Fitting a minibinder to a phage ABA sandwich domain

The binder covers a stretch of strands on its target, along with neighbouring loops and the edge of a helix. This surface mixes hydrophobic side chains with charged and polar ones. The target is a phage ABA sandwich domain-containing protein from Propionispora, and the binder is a helical, 90-residue miniprotein.

Target sequence: MEQGSPAVQRPGRDLDIQVALKVMGYIWLKHLLQFSAELAVKWLGTADDIEASGGVYVAVKPEQFWALKERENHAEAVPGFSTDQAAAEQVVAEMEKRGCRYDVVTVDNAAAPCRVTFSRNDGETATASGAVMPEAVAKAALAFVACTAAGSR

Starting binder: SLREERIEEIKELLRRLGEDEEIRRELEERFGKRAARPVWLTIRNKVEDLIEKLTLEDAETFKRDMEKERNYEELKEIHRKALRKVEERQ

All structures and effects on binding here are computational predictions, not measurements. Each mutant changes the binder and is compared with the baseline, the best design so far.

1. Problem: Sort N45->H by prediction: stronger binder, weaker binder, or no change. Solution: Weaker binder. The binder's N45, in helix 3, lies against target R71 and hydrogen-bonds to its backbone. With histidine, no reliable bound structure emerges, perhaps because the ring is too bulky here.

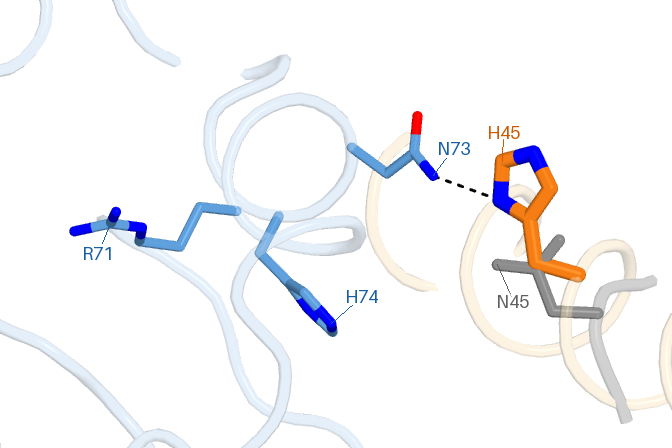
N45->H near target R71, N73 and H74, with the old side chain gray, the new one orange and target residues blue. Only one of the repeated predictions is pictured each time, with dashes for its possible hydrogen bonds; the text follows the consensus of the predictions, so the two can differ.

2. Problem: Assess whether F31->M damages predicted binding. Solution: It does, badly. The binder's F31, in helix 2, rests on target L33 and makes a backbone hydrogen bond to target Y57. Methionine leaves the docking uncertain, suggesting that a flexible hydrophobic chain cannot stand in for the flat ring.

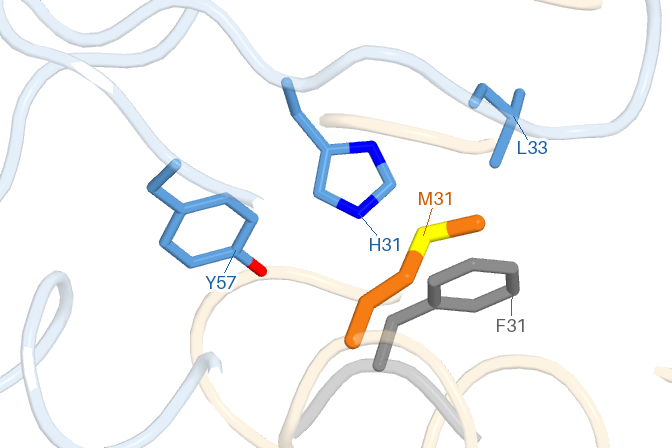
F31->M beside target H31, L33 and Y57.

3. Problem: Does A35->G + I43->V reduce predicted binding? Solution: No, it increases it, and this mutant becomes the baseline. In helix 3, glycine trades alanine's contact with target W43 for a backbone hydrogen bond to target Y57. Valine keeps target F35 but releases L33. The binder also gains contacts with target V56, N73 and A37, while losing a hydrogen bond to H74. Smaller side chains may let the helix settle differently, though neither change can be credited alone.

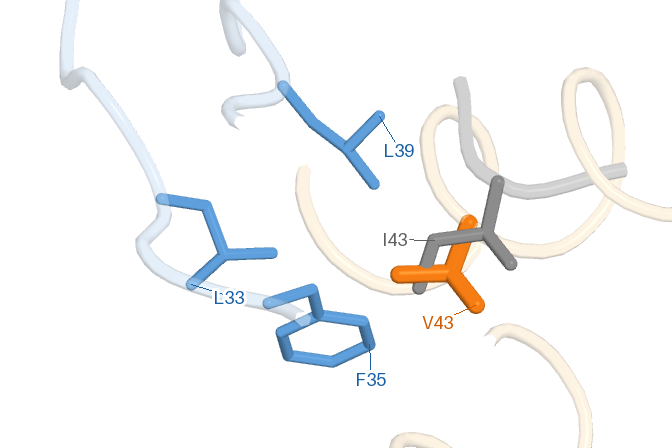
I43->V with target L33, F35 and L39.

4. Problem: Is G35->L expected to enhance or reduce affinity? Solution: Expected to reduce it sharply. The binder's G35 bonds through its backbone to target Y57, and the leucine version has no convincing placement. Alanine fits in the starting design, so there is probably room for a methyl group but little more.

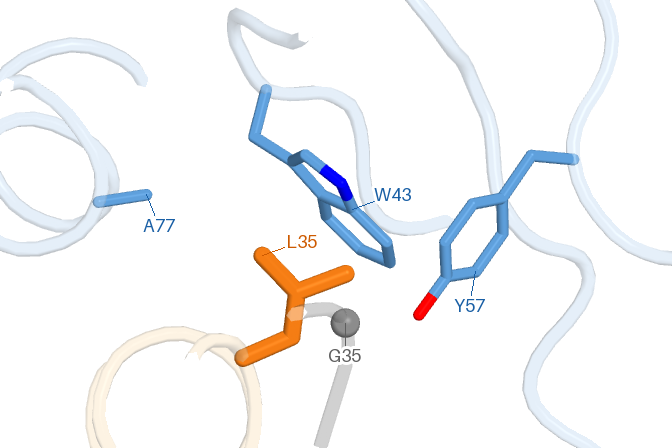
G35->L among target W43, Y57 and A77.

5. Problem: Is T42->V + V43->A a predicted upgrade or downgrade? Solution: A large downgrade. These helix 3 neighbours touch target V41 and F35, respectively, and the mutant cannot be docked with confidence. One change removes a hydroxyl and the other trims hydrophobic surface, so either could be responsible.

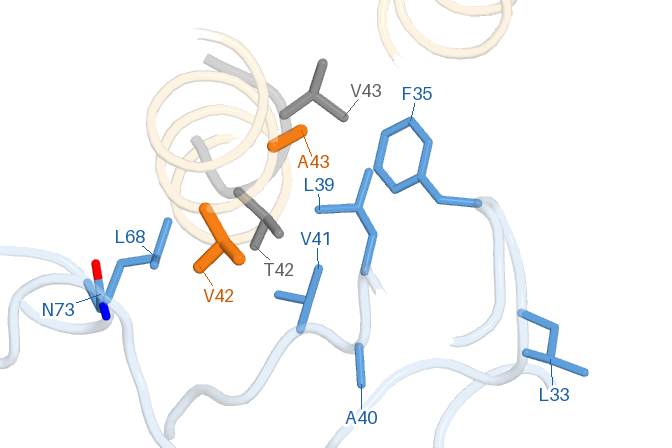
T42->V + V43->A near target L33, F35, L39 and V41.

6. Problem: Which prediction fits K46->Y: stronger binder, weaker binder, or no change? Solution: Stronger binder, and the new baseline. The helix 3 lysine touches only target L39, whereas tyrosine also reaches F35 and A37. A broad ring plausibly suits this hydrophobic patch better than a charged chain. Elsewhere, binder R34 and T42 add contacts with target Y26 and L39, respectively, while binder H79 loses target A37 and L39.

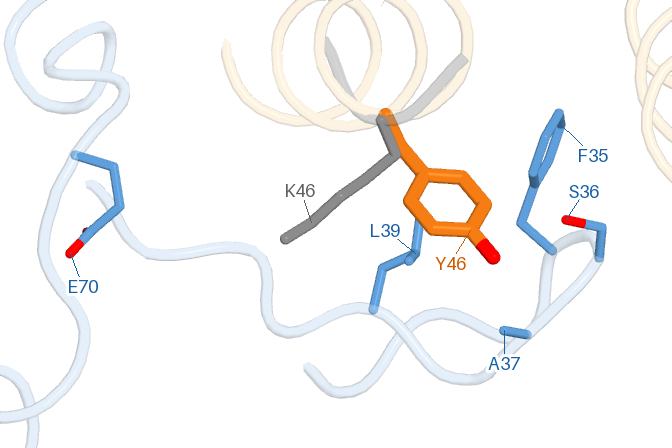
K46->Y alongside target F35, S36, A37 and L39.

7. Problem: Assess whether N45->S harms modelled binding. Solution: It doesn't; binding is about the same, and the baseline stays. By now the binder's N45 only grazes target N73, and serine makes no lasting contact. Given the histidine result, this position seems to tolerate shrinking better than growing.

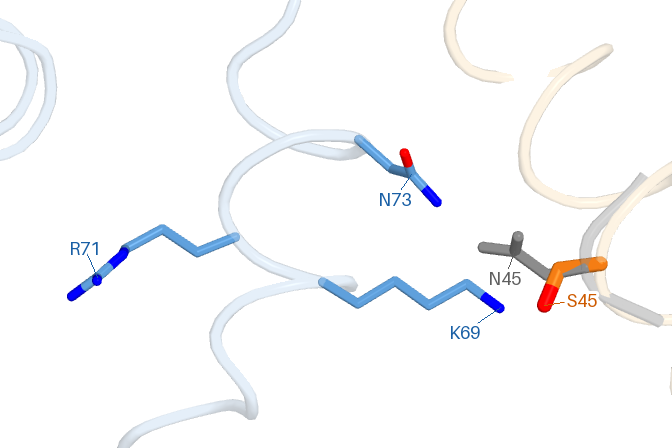
N45->S near target K69, R71 and N73.

8. Problem: Does P38->L + K76->R reduce predicted binding? Solution: Yes, greatly. The binder's P38, in helix 3, sits on target W43, and its K76, in helix 5, lies against target F35. The mutant yields no dependable complex. Swapping a compact proline for leucine looks the more disruptive change, but the two are not separated.

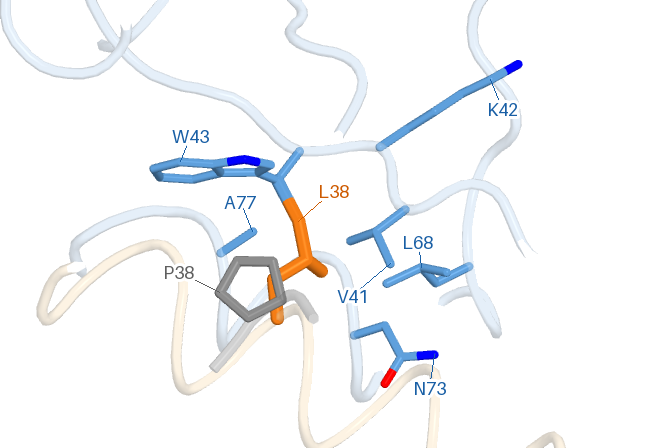
P38->L near target V41, W43, N73 and A77.

9. Problem: Is R37->F + E48->L expected to enhance or reduce affinity? Solution: Expected to reduce it strongly. In helix 3, binder R37 forms a salt bridge with target E76, while binder E48 has no regular partner on the target. The mutant's position is unresolved. Phenylalanine cannot pair with an acid, a likely cost, although the leucine may contribute too.

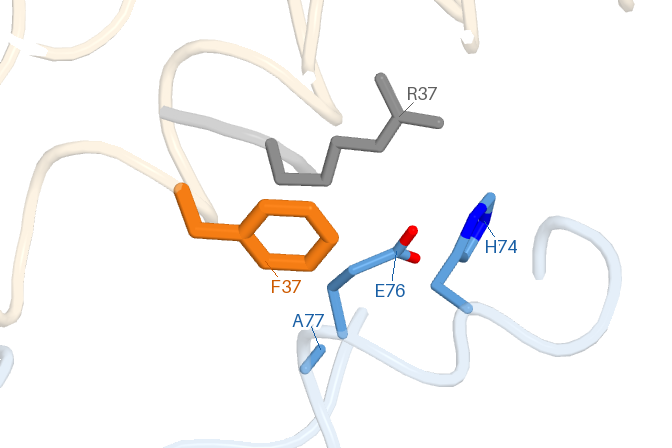
R37->F beside target H74, E76 and A77.

10. Problem: Is R34->P + Y72->W modelled as an upgrade or a downgrade? Solution: A steep downgrade. The binder's loop residue R34 forms a salt bridge with target D49, hydrogen-bonds to Y26 and the A77 backbone, and leans on W43. Binder Y72, in helix 5, touches target F35. No trustworthy complex results. Proline cannot supply arginine's side-chain bonds, but the larger tryptophan may share the blame.

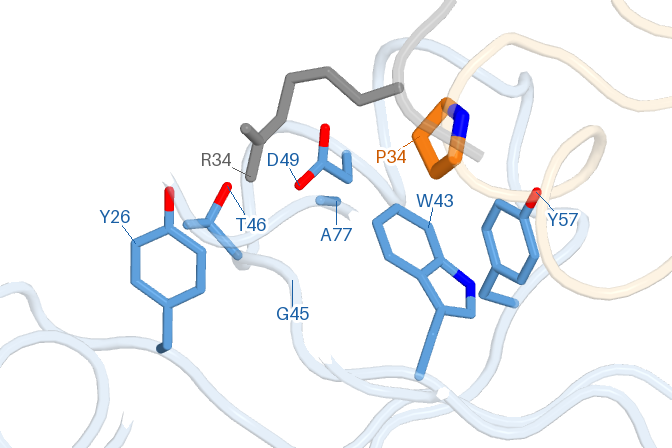
R34->P, laid onto the earlier design's pose, with target Y26, W43, D49 and A77.

11. Problem: Sort V39->E + D49->P by prediction: stronger, weaker, or unchanged. Solution: Much weaker. Binder V39 nestles against target L33 and V41, while binder D49 has no consistent contact in this baseline. The mutant finds no clear binding position. A charge against hydrophobic residues and a proline within helix 3 are both plausible causes.

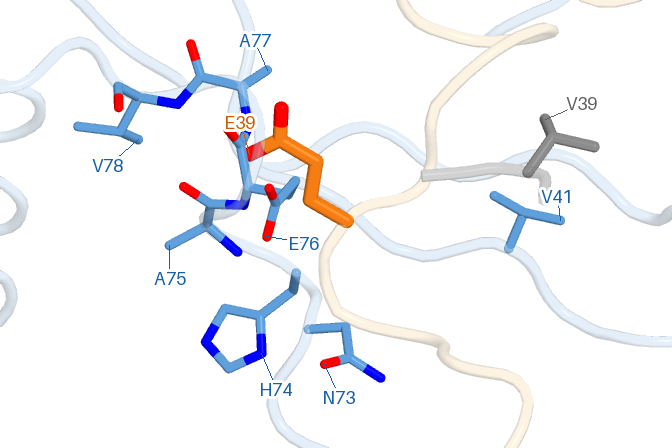
V39->E, overlaid on the earlier design's pose, near target V41, N73, H74 and E76.

12. Problem: Assess whether R37->H damages predicted binding. Solution: It does, severely. Histidine still touches target E76, but a hydrogen bond replaces the salt bridge. Binder F31 also loses target L33, and binder R34 loses target Y26. As with phenylalanine, the missing ingredient seems to be a long, positively charged side chain.

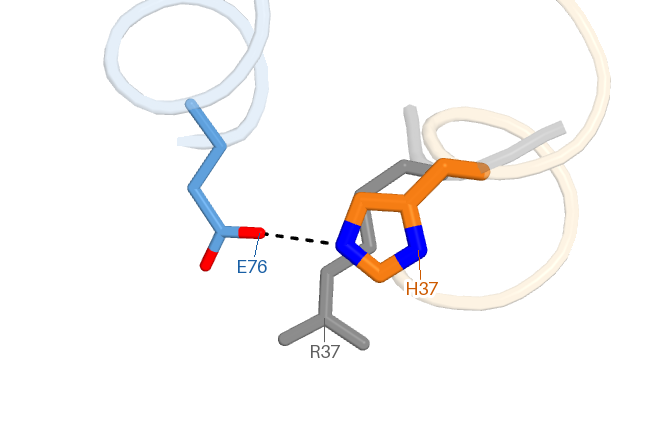
R37->H with target E76.

13. Problem: Does F31->L reduce modelled binding? Solution: Yes, by a lot. Leucine keeps the backbone bond to target Y57 but gives up the ring's contacts with H31 and L33. The binder's packing against target Y26, L39 and F35 also thins, despite new contacts with E76 and E38. Together with methionine, this suggests that shape matters here beyond hydrophobicity.

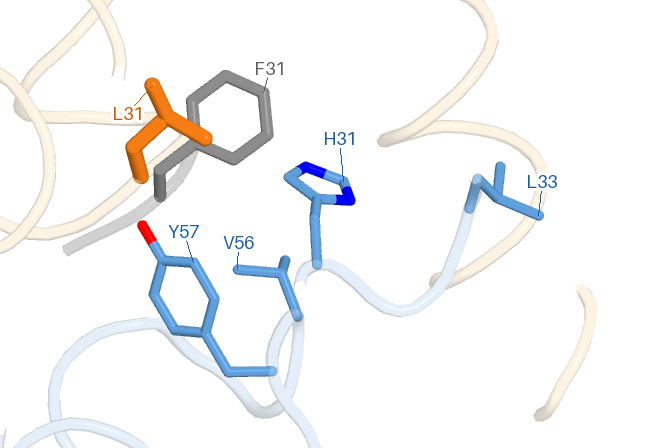
F31->L among target H31, L33, V56 and Y57.

14. Problem: Is R34->K expected to enhance or reduce affinity? Solution: Expected to reduce it substantially. Lysine retains target W43 and the D49 salt bridge but loses the hydrogen bonds to Y26 and the A77 backbone. Binder L41 and Y46 also slip off target E76 and F35, respectively. Charge alone appears insufficient, since arginine's branched tip can bond to several partners at once.

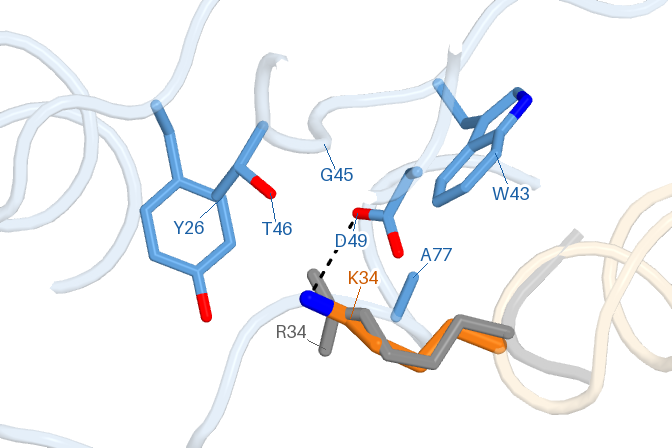
R34->K with target Y26, W43, D49 and A77.

15. Problem: Is R30->K + V39->N a predicted upgrade or downgrade? Solution: A major downgrade. Binder R30, in helix 2, only brushes target V56, whereas binder V39 contacts target L33 and V41. The mutant's docking is doubtful. As with glutamate, a polar group at 39 probably suits this patch poorly, though neither substitution is tested alone.

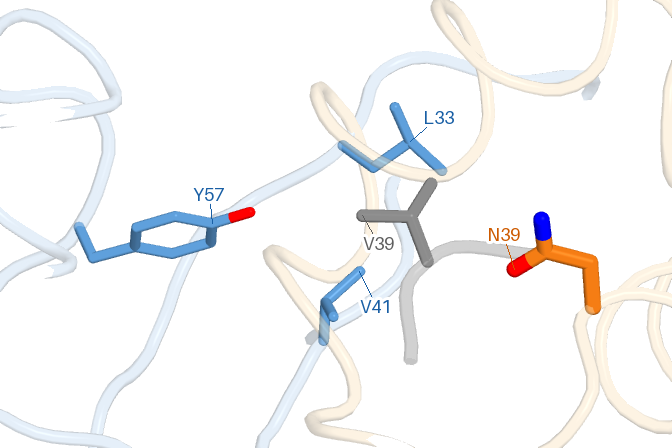
V39->N, placed on the earlier design's pose, with target L33, V41 and Y57.

16. Problem: Is R80->Y predicted to be stronger, weaker, or unchanged? Solution: Essentially unchanged, so it is not kept. The helix 5 arginine skims target F35 and S36, while tyrosine hydrogen-bonds to the target's Q34 backbone. Binder H79 trades its contact with target S36 for a bond to the F35 backbone. These extra bonds bring no clear benefit.

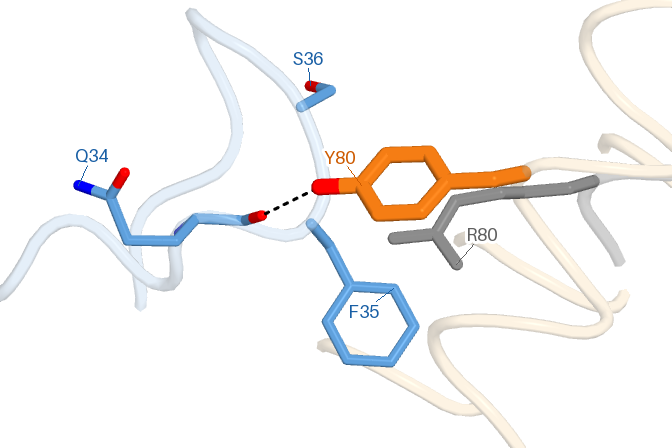
R80->Y near target Q34, F35 and S36.

17. Problem: Assess whether R3->K + V47->T damages predicted binding. Solution: It doesn't; binding improves, and both changes are kept. Binder position 3, in helix 1, makes no steady target contact either way, and threonine drops V47's contact with target F35 from helix 3. Binder Y46 gains a hydrogen bond to target S36, while binder H79 loses S36 and binder R34 loses target Y26. The contacts do not clearly explain the gain or assign it to either change.

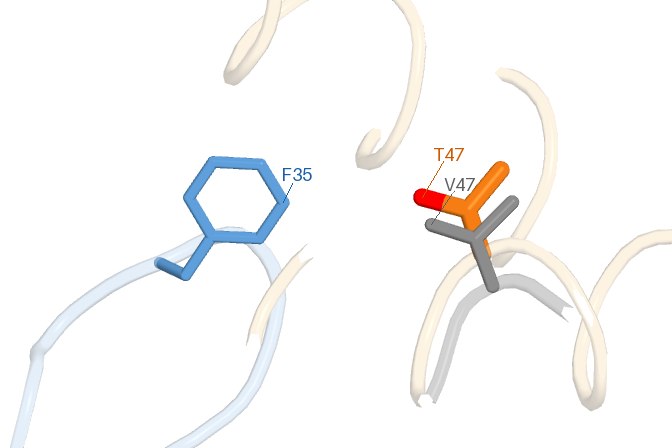
V47->T beside target F35.

The best design carries R3->K + A35->G + I43->V + K46->Y + V47->T. Its interface is confidently modelled, and its predicted binding is far better than the starting design's.

Final binder: SLKEERIEEIKELLRRLGEDEEIRRELEERFGKRGARPVWLTVRNYTEDLIEKLTLEDAETFKRDMEKERNYEELKEIHRKALRKVEERQ

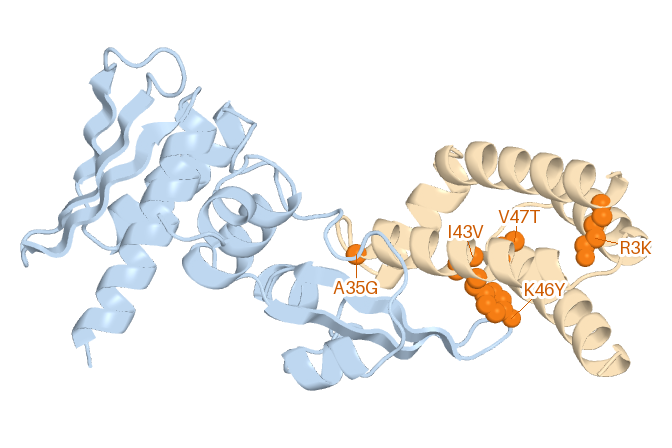
The final complex, with the target pale blue, the binder pale orange and side chains that differ from the start as orange spheres.

For this target, the predictions favor hydrophobic coverage of the strands and the adjoining loop. That means phenylalanine at binder 31 against target L33 and V56, valine at 39 against target L33 and V41, and tyrosine at 46 across target F35, A37 and L39. The best design also keeps binder P38 on target W43, T42 on target L39 and V41, and both V43 and helix 5 on target F35, though the evidence for these comes from paired changes.

The predictions also favor two arginines: binder R34 for target D49 and the A77 backbone, and binder R37 for target E76. Binder 35 does best small, with glycine bonding to target Y57, while 45 and 80 allow some variation. The changes to avoid are bulk at 35 or 45, methionine or leucine at 31, probably polar groups at 39, and even similar-looking replacements for either arginine.